# Residue replacements in a nanobody against a ChrR-like cupin protein

The target was a ChrR-like cupin domain-containing protein from Pseudomonadota, and the sequence used may represent a single domain. Its site combined a short helical stretch, a strand near the C-terminus and neighbouring loops.

Target sequence: MSLHPITATPERMPWIPGSQALGELSLFQGKETVHFKVLSDRRSEGGGMAQIVRFSPPPGMLIKIVANARSEEHIYILSGGHCDKSGRQRLFPGDYLLHPKGLAHGAFLAIETTVFQVYSGEPDELLDFQMIAANG

Starting nanobody (VHH): EVQLVESGGGVVQPGGSLRLSCAASGFTGLGAVLYWYRQAAGIERELIASIGLIPMLFYVDSVKGRFTISRDNSENTMYLQMNSLRAEDTGLYYCATLVKKNNKVTRVWGQGTLVTVSS

Folding the sequences together gives this model.
Amino acid sequence: MSLHPITATPERMPWIPGSQALGELSLFQGKETVHFKVLSDRRSEGGGMAQIVRFSPPPGMLIKIVANARSEEHIYILSGGHCDKSGRQRLFPGDYLLHPKGLAHGAFLAIETTVFQVYSGEPDELLDFQMIAANG
Amino acid sequence: EVQLVESGGGVVQPGGSLRLSCAASGFTGLGAVLYWYRQAAGIERELIASIGLIPMLFYVDSVKGRFTISRDNSENTMYLQMNSLRAEDTGLYYCATLVKKNNKVTRVWGQGTLVTVSS
């Protein structure tokens, strides 16, 4: 029975390289493009999970992600922000984004971006993850 | 080039168990993220379970508590342990992985293994 608060102090947690979860999918020329910190994971108990994710696009490149939402995905932008396909920033620190369950969606990142993500259940089904040239 | 081969399908009575295997061959071995899909007649393929490198597990609600996904990286093999099987579990079971080729992520599929649950 786990009826007490769960707390985490992200500043004191190490960043986990994305390659530990995604292997070479998240590498570009041998370098990490994603890091994360798991704040809570209650999926085995009927809940969701929460994490901090840092995307690190290589110079001159965009990170492109395509995924299906398997639960409601709440995203709050802590720094940086999502861009469009041309690299023009469209979301900024302090912005909020929701992907409803079942939505296929894409994202582009041109600058280092850190987000707080909450899934009401299971995280996304990854469909694509690649680096593309910003000027194309 | 990665190739995936499923095995372990067969005919089983309701309430029975089967263990499916997905063996990878090729110079890259198992991918970082592995999937099991199921396709019943007349229905689109549905994702039922997945497993990542650090055990990041997913199960669709209809199989939670009955199916267990696992991986053995030393054998380049993923497994699906299916318990308490029901008639609605009948279908073709596919494994899949994501591979990166020429900086592009693509999904590689096995050919499928048939599971039939009938009395």

Residues were numbered sequentially along each chain, without an antibody numbering scheme. All structures and binding outcomes were computational predictions, and none was measured.

In the starting model, the binder's CDR1 and CDR2 loops met the target helix at Q20, A21 and L22, while CDR3 covered target L25, L126 and F129. CDR2 and framework residues also reached a charged patch formed by target R70, E122 and E125. Each mutant was made from, and compared with, the working design, meaning the best design up to that point.

## K104N

Replacing K104 in CDR3 with asparagine left the modelled interaction about as strong as before. The lysine had only grazed target Q130, so there was probably little to lose, although the asparagine could not be placed reliably. The starting sequence remained the working design.

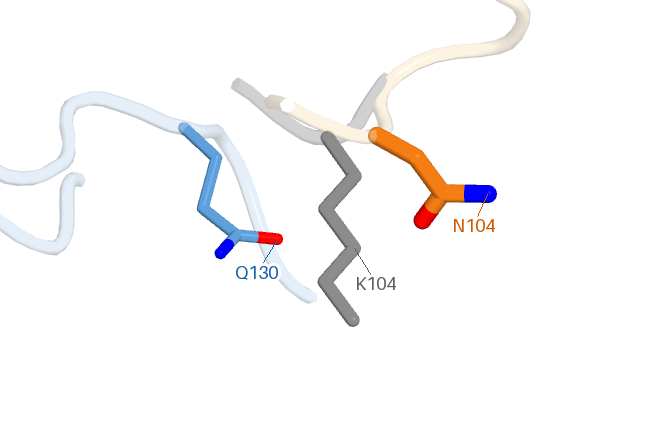
K104N is shown beside target Q130, with the old side chain in gray, the new one in orange and the target in blue. Here and below, any dashes link polar atoms that lie close in one sampled model; the discussion ignores those that don't recur across predictions.

## L98F

With L98F in CDR3, the modelled interaction became stronger. Leucine had rested against target L25 and L126, and phenylalanine kept these contacts while reaching target L127. The larger ring probably covered this hydrophobic patch more fully. Nearby, binder V105 gained a backbone hydrogen bond to target Q130, and binder N103 lost its bond to the backbone of target M131. F98 was carried forward.

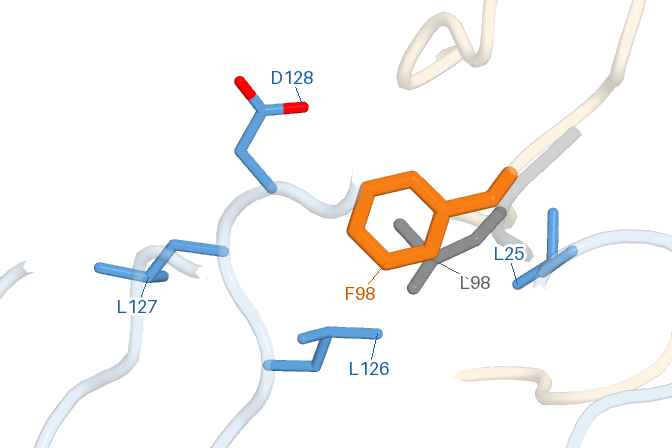
L98F is shown with target L25, L126, L127 and D128.

## L57G

The CDR2 replacement L57G made little difference to the modelled interaction. Leucine had only brushed target R43 and E122, which suggested that its side chain contributed little. Glycine made no consistent contact, and new contacts from binder Y35 to target E125 and L126 brought no net benefit. L57 was retained.

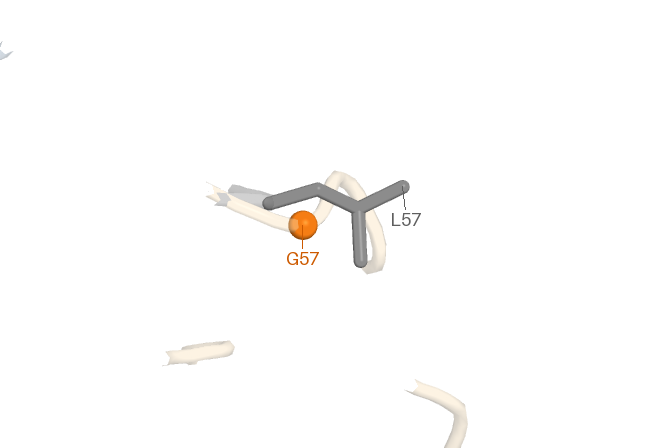
L57G is shown with no target residue close enough to be drawn.

## V105A

Shortening V105 in CDR3 to alanine made the modelled interaction much weaker. Valine had lain against target L25 and F129, with its backbone bonded to target Q130. Losing its branched side chain may have loosened this packing, but the mutant gave no dependable structure to confirm it. The working design kept valine.

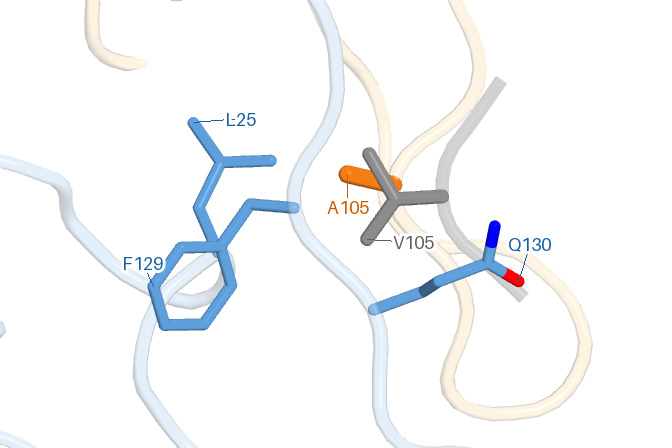
V105A is shown with target L25, F129 and Q130.

## I54N, F58S and V105A

Combining I54N and F58S in CDR2 with V105A in CDR3 strengthened the modelled interaction. Binder I54 had packed against target Q20 and A21, whereas asparagine hydrogen-bonded to that glutamine. Binder F58 had leaned on target R70 and E122, whereas serine hydrogen-bonded to both, plausibly a better match for charged side chains. Binder A105 kept the backbone bond to target Q130 but lost valine's packing.

Because V105A alone had been harmful, the CDR2 pair presumably compensated for it or altered its effect, though their contributions could not be separated. All three replacements entered the working design.

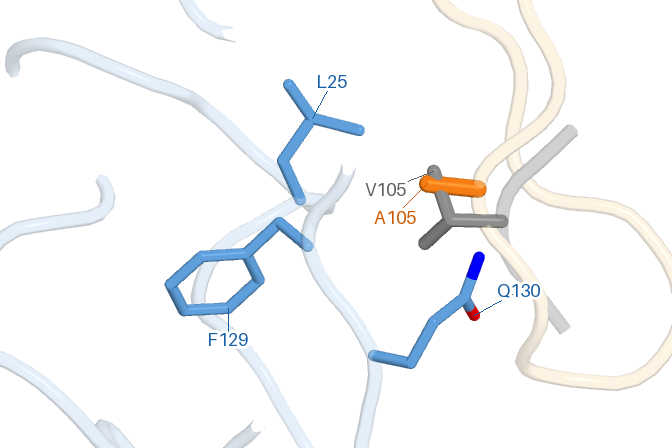
V105A is shown in the combined mutant with target L25, F129 and Q130.

## S58Y

The modelled interaction weakened sharply when S58 in CDR2 became tyrosine. Serine had hydrogen-bonded to target R70 and E122, and the mutant could not be positioned with confidence. Tyrosine also has a hydroxyl, but its ring probably held the group too far out to serve the same purpose. S58 stayed.

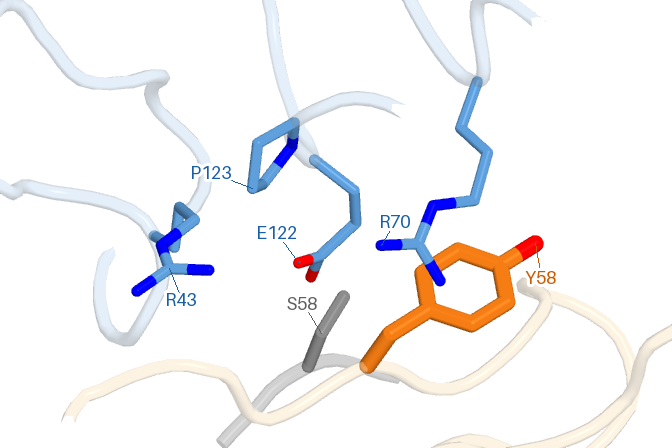
S58Y is shown with target R43, R70, E122 and P123.

## L57D, S58D and K100Y

A mutant carrying L57D and S58D in CDR2 and K100Y in CDR3 had a much weaker modelled interaction and was discarded. Its binding geometry was uncertain. The aspartates may have been repelled by target E122, and tyrosine lacked the flexible, amine-tipped chain of binder K100, which had bonded to the backbone of target E24, L25 and L27. No single replacement could be blamed.

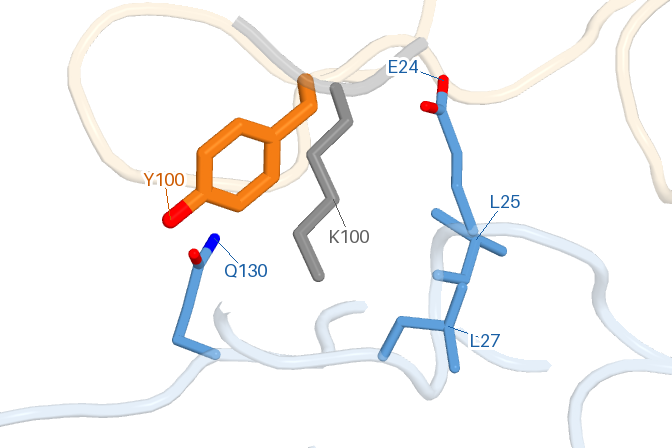
K100Y, laid onto the earlier design's pose, is shown with target E24, L25, L27 and Q130.

## V33P

Proline in place of V33 in CDR1 gave a stronger modelled interaction. Valine had contacted target L22, while proline reached both L22 and L25. Binder L30 also settled against target G23, and the backbones of binder L30 and G31 bonded to target E24, although binder A105 lost its bond to target Q130. Proline restricts backbone rotation, so it may have shaped the loop to fit the helix while adding nonpolar contact. P33 was adopted.

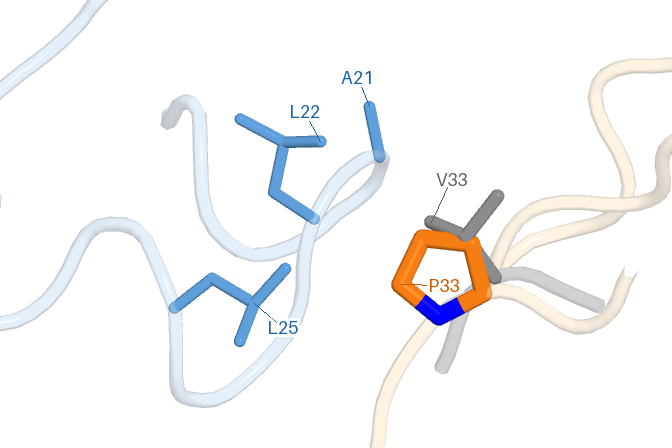
V33P is shown with target A21, L22 and L25.

## R107K

After R107K in CDR3, the modelled interaction was essentially unchanged. Arginine had hydrogen-bonded to the backbone of target L126, whereas lysine only skimmed target E125 and L126. That bond appeared dispensable, at least with the positive charge preserved. The working design kept R107.

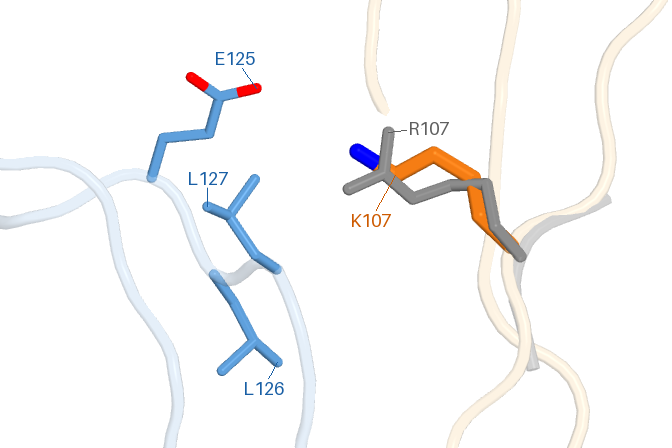
R107K is shown with target E125, L126 and L127.

## S58G

Removing a CDR2 side chain through S58G greatly weakened the modelled interaction. Glycine remained near target R70 and E122 but lost serine's hydrogen bonds, and contacts from binder L30, A32 and Y37 also disappeared. A new salt bridge between binder D61 and target K101 did not make up the loss. Small size alone was apparently insufficient at this position, and serine was retained.

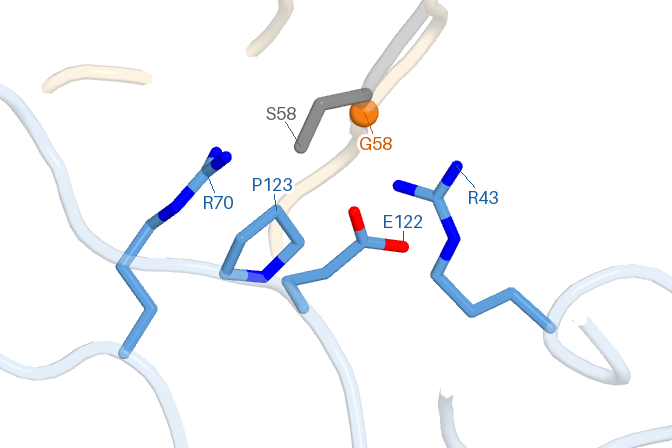
S58G is shown with target R43, R70, E122 and P123.

## L30E, Y59F and A105Y

Together, L30E in CDR1, Y59F in CDR2 and A105Y in CDR3 made the modelled interaction far weaker. Binder L30 had rested on target G23 and binder A105 on target F129, while binder Y59 had made only marginal contact. A negative charge near target E24 or crowding near target F129 could have been responsible, but no reliable structure emerged and the effects were not isolated. None was kept.

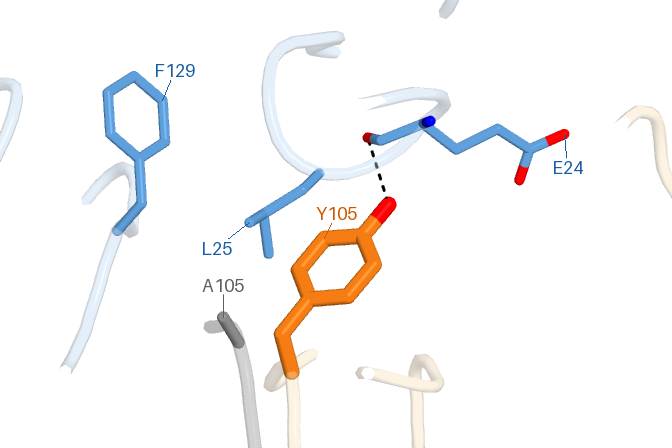
A105Y is shown with target E24, L25 and F129.

## Y35R

The CDR1 mutant Y35R showed a much weaker modelled interaction and was set aside. Tyrosine had scarcely reached target L126, whereas arginine hydrogen-bonded to its backbone. Meanwhile, binder R107 exchanged its own bond to that backbone for a salt bridge with target E125, and binder P33 lost its packing against target L25. These mixed changes did not clearly explain so large a decline.

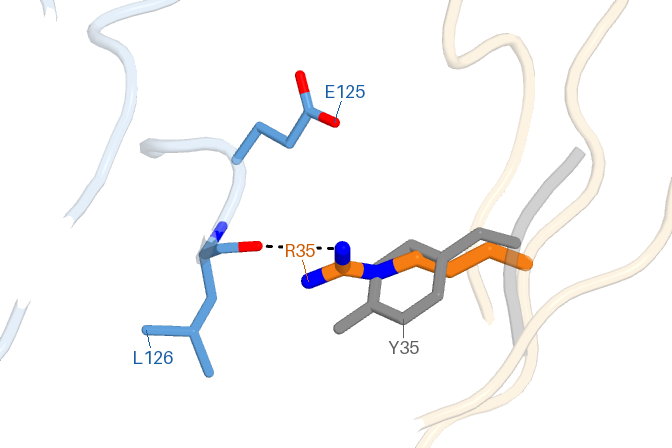
Y35R is shown with target E125 and L126.

## P33E

When P33 in CDR1 became glutamate, the modelled interaction weakened markedly. Packing against target L22 and L25 gave way to glancing contact with target A21 and L22, and binder L30 and G31 lost their hold on target G23 and E24. A carboxylate probably suited this nonpolar surface poorly, and the loop also lost proline's constraint. P33 remained.

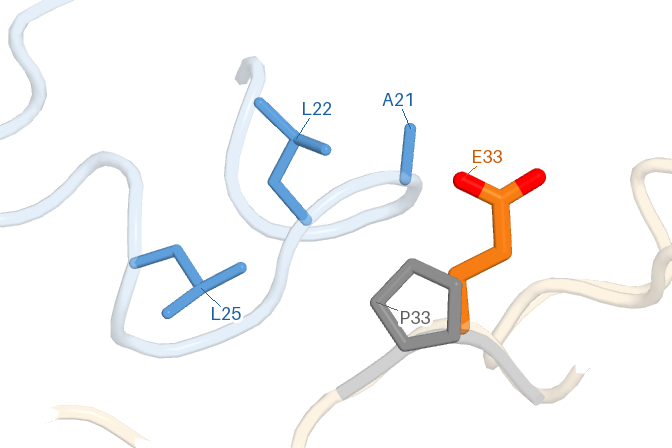
P33E is shown with target A21, L22 and L25.

## G52I, N54L and K104R

The modelled interaction was weaker with G52I and N54L in CDR2 plus K104R in CDR3. Isoleucine added packing against target A21, leucine lay against target Q20 and F36 with a backbone bond to the former, and arginine preserved lysine's contacts with target D128 and Q130. However, binder L30 and A32 lost contacts along target G23 to L25. These losses or the removal of the asparagine amide may have mattered, but the cause was unresolved. The working design did not change.

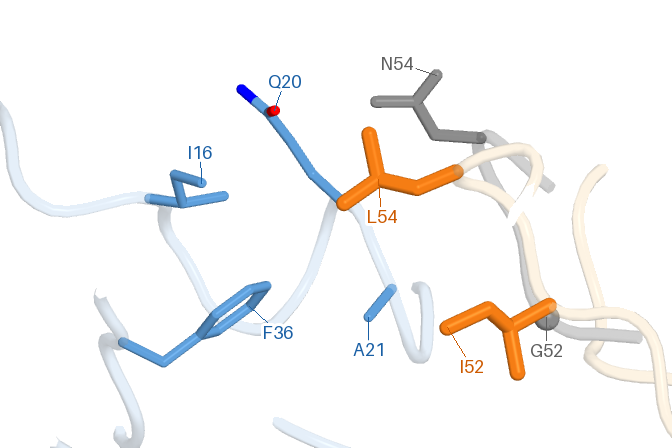
N54L and G52I are shown with target I16, Q20, A21 and F36.

## P33L, L57T and S58F

Introducing P33L in CDR1 with L57T and S58F in CDR2 left the modelled interaction much weaker, and the mutant was dropped. No trustworthy arrangement of the complex was found. The mutant lacked both the proline that had met target L22 and L25 and the serine that had bonded to target R70 and E122, so either loss might have contributed.

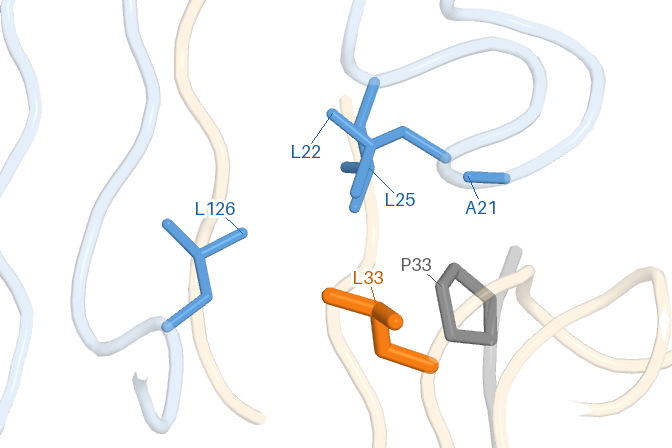
P33L is shown with target A21, L22, L25 and L126.

## S58F

On its own, S58F in CDR2 also weakened the modelled interaction greatly. Phenylalanine could not supply serine's side-chain hydrogen bonds to target R70 and E122, and its placement was uncertain. The starting design had accommodated this same ring, so its cost may have depended on the replacements made since. S58 was kept.

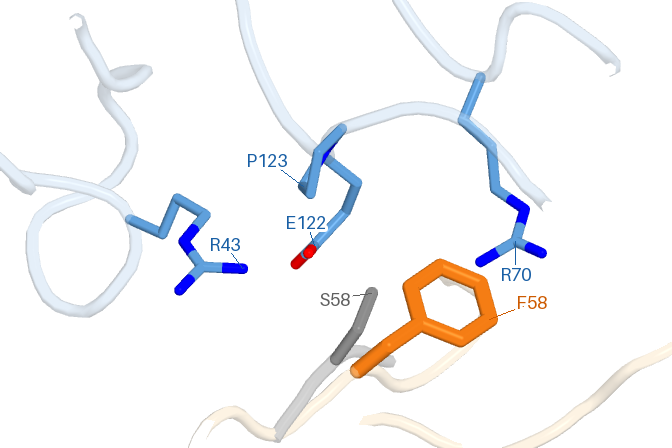
S58F is shown with target R43, R70, E122 and P123.

## G52M

Replacing G52 in CDR2 with methionine made the modelled interaction stronger. Glycine had hardly reached target A21, whereas methionine packed against it, and binder L53 and N54 now did so too. The flexible, nonpolar side chain probably filled space beside the helix. This apparently outweighed the loss of the bonds from binder L30 and G31 to target E24, and of packing between binder A32 and target L25. M52 joined the working design.

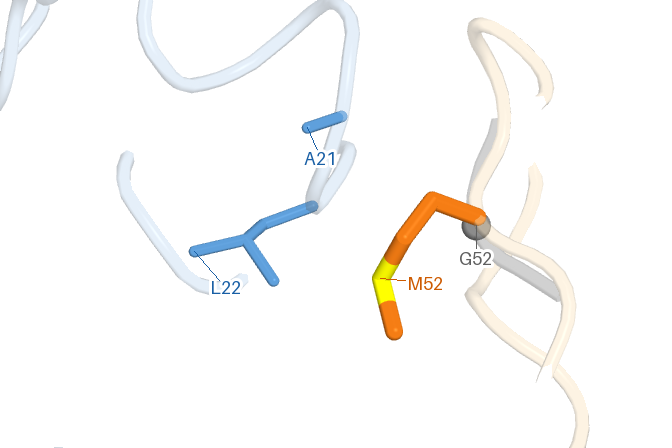
G52M is shown with target A21 and L22.

## N54F

With N54F in CDR2, the modelled interaction became weaker. The backbone bond to target Q20 survived, but the residue's packing shifted from target A21 to Q20, and binder M56 gained contact with target F36. The compact, polar asparagine may have suited this end of the helix better, although the contacts gave no decisive explanation. N54 was retained.

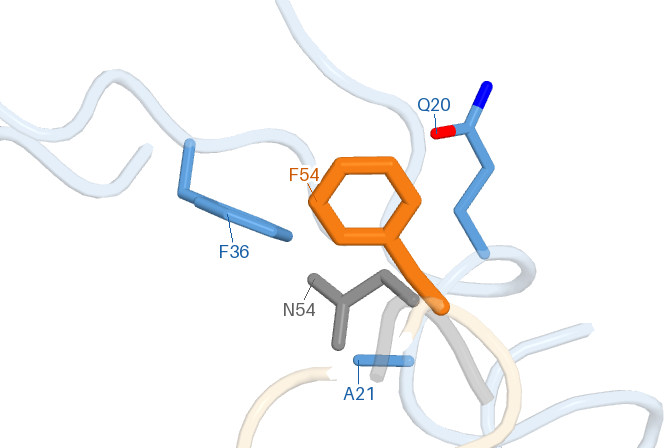
N54F is shown with target Q20, A21 and F36.

## V33P, G52M, I54N, F58S, L98F and V105A together

The best design carried these six replacements. Its modelled interaction was much stronger than that of the starting nanobody, and its interface was predicted with confidence.

Final sequence: EVQLVESGGGVVQPGGSLRLSCAASGFTGLGAPLYWYRQAAGIERELIASIMLNPMLSYVDSVKGRFTISRDNSENTMYLQMNSLRAEDTGLYYCATFVKKNNKATRVWGQGTLVTVSS

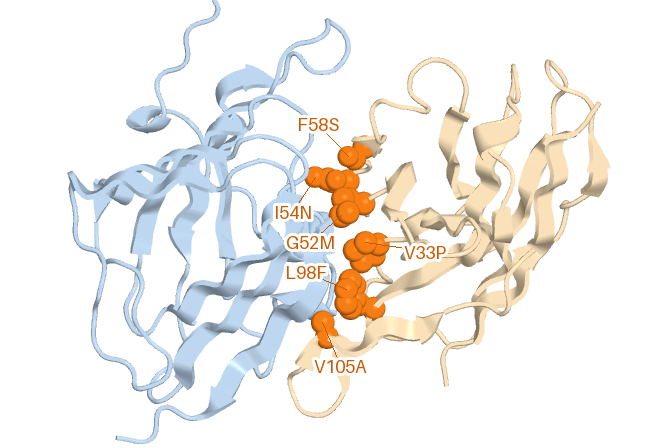
The final complex is shown with the target in pale blue, the binder in pale orange and the side chains that differ from the start as orange spheres.

## What the target asked of a binder

The predictions favored nonpolar side chains over the target's helix and adjacent strand: binder P33 against target L22 and L25, binder M52 against target A21, and binder F98 against target L25, L126 and L127. At the charged patch they favored a small hydrogen-bonding residue, with binder S58 bridging target R70 and E122. Framework Y37 and K64 accompanied it, pairing with target E125 and E122, respectively.

Hydrogen bonds involving the backbone lined the rest of the interface, linking binder L53 and N54 to target A21 and Q20, binder K100 to target E24 and L27, and binder N103 and A105 to target M131 and F129. Binder positions 57, 104 and 107 each tolerated the one replacement tested there alone.

In the binder, the predictions disfavored glycine or an aromatic ring at 58, glutamate at 33, arginine at 35 and phenylalanine at 54. Alanine at 105 was disfavored alone and accepted alongside N54 and S58. Several mutants gained contacts yet had weaker modelled interactions, so the predictions favored an added contact only when it suited the interface as a whole.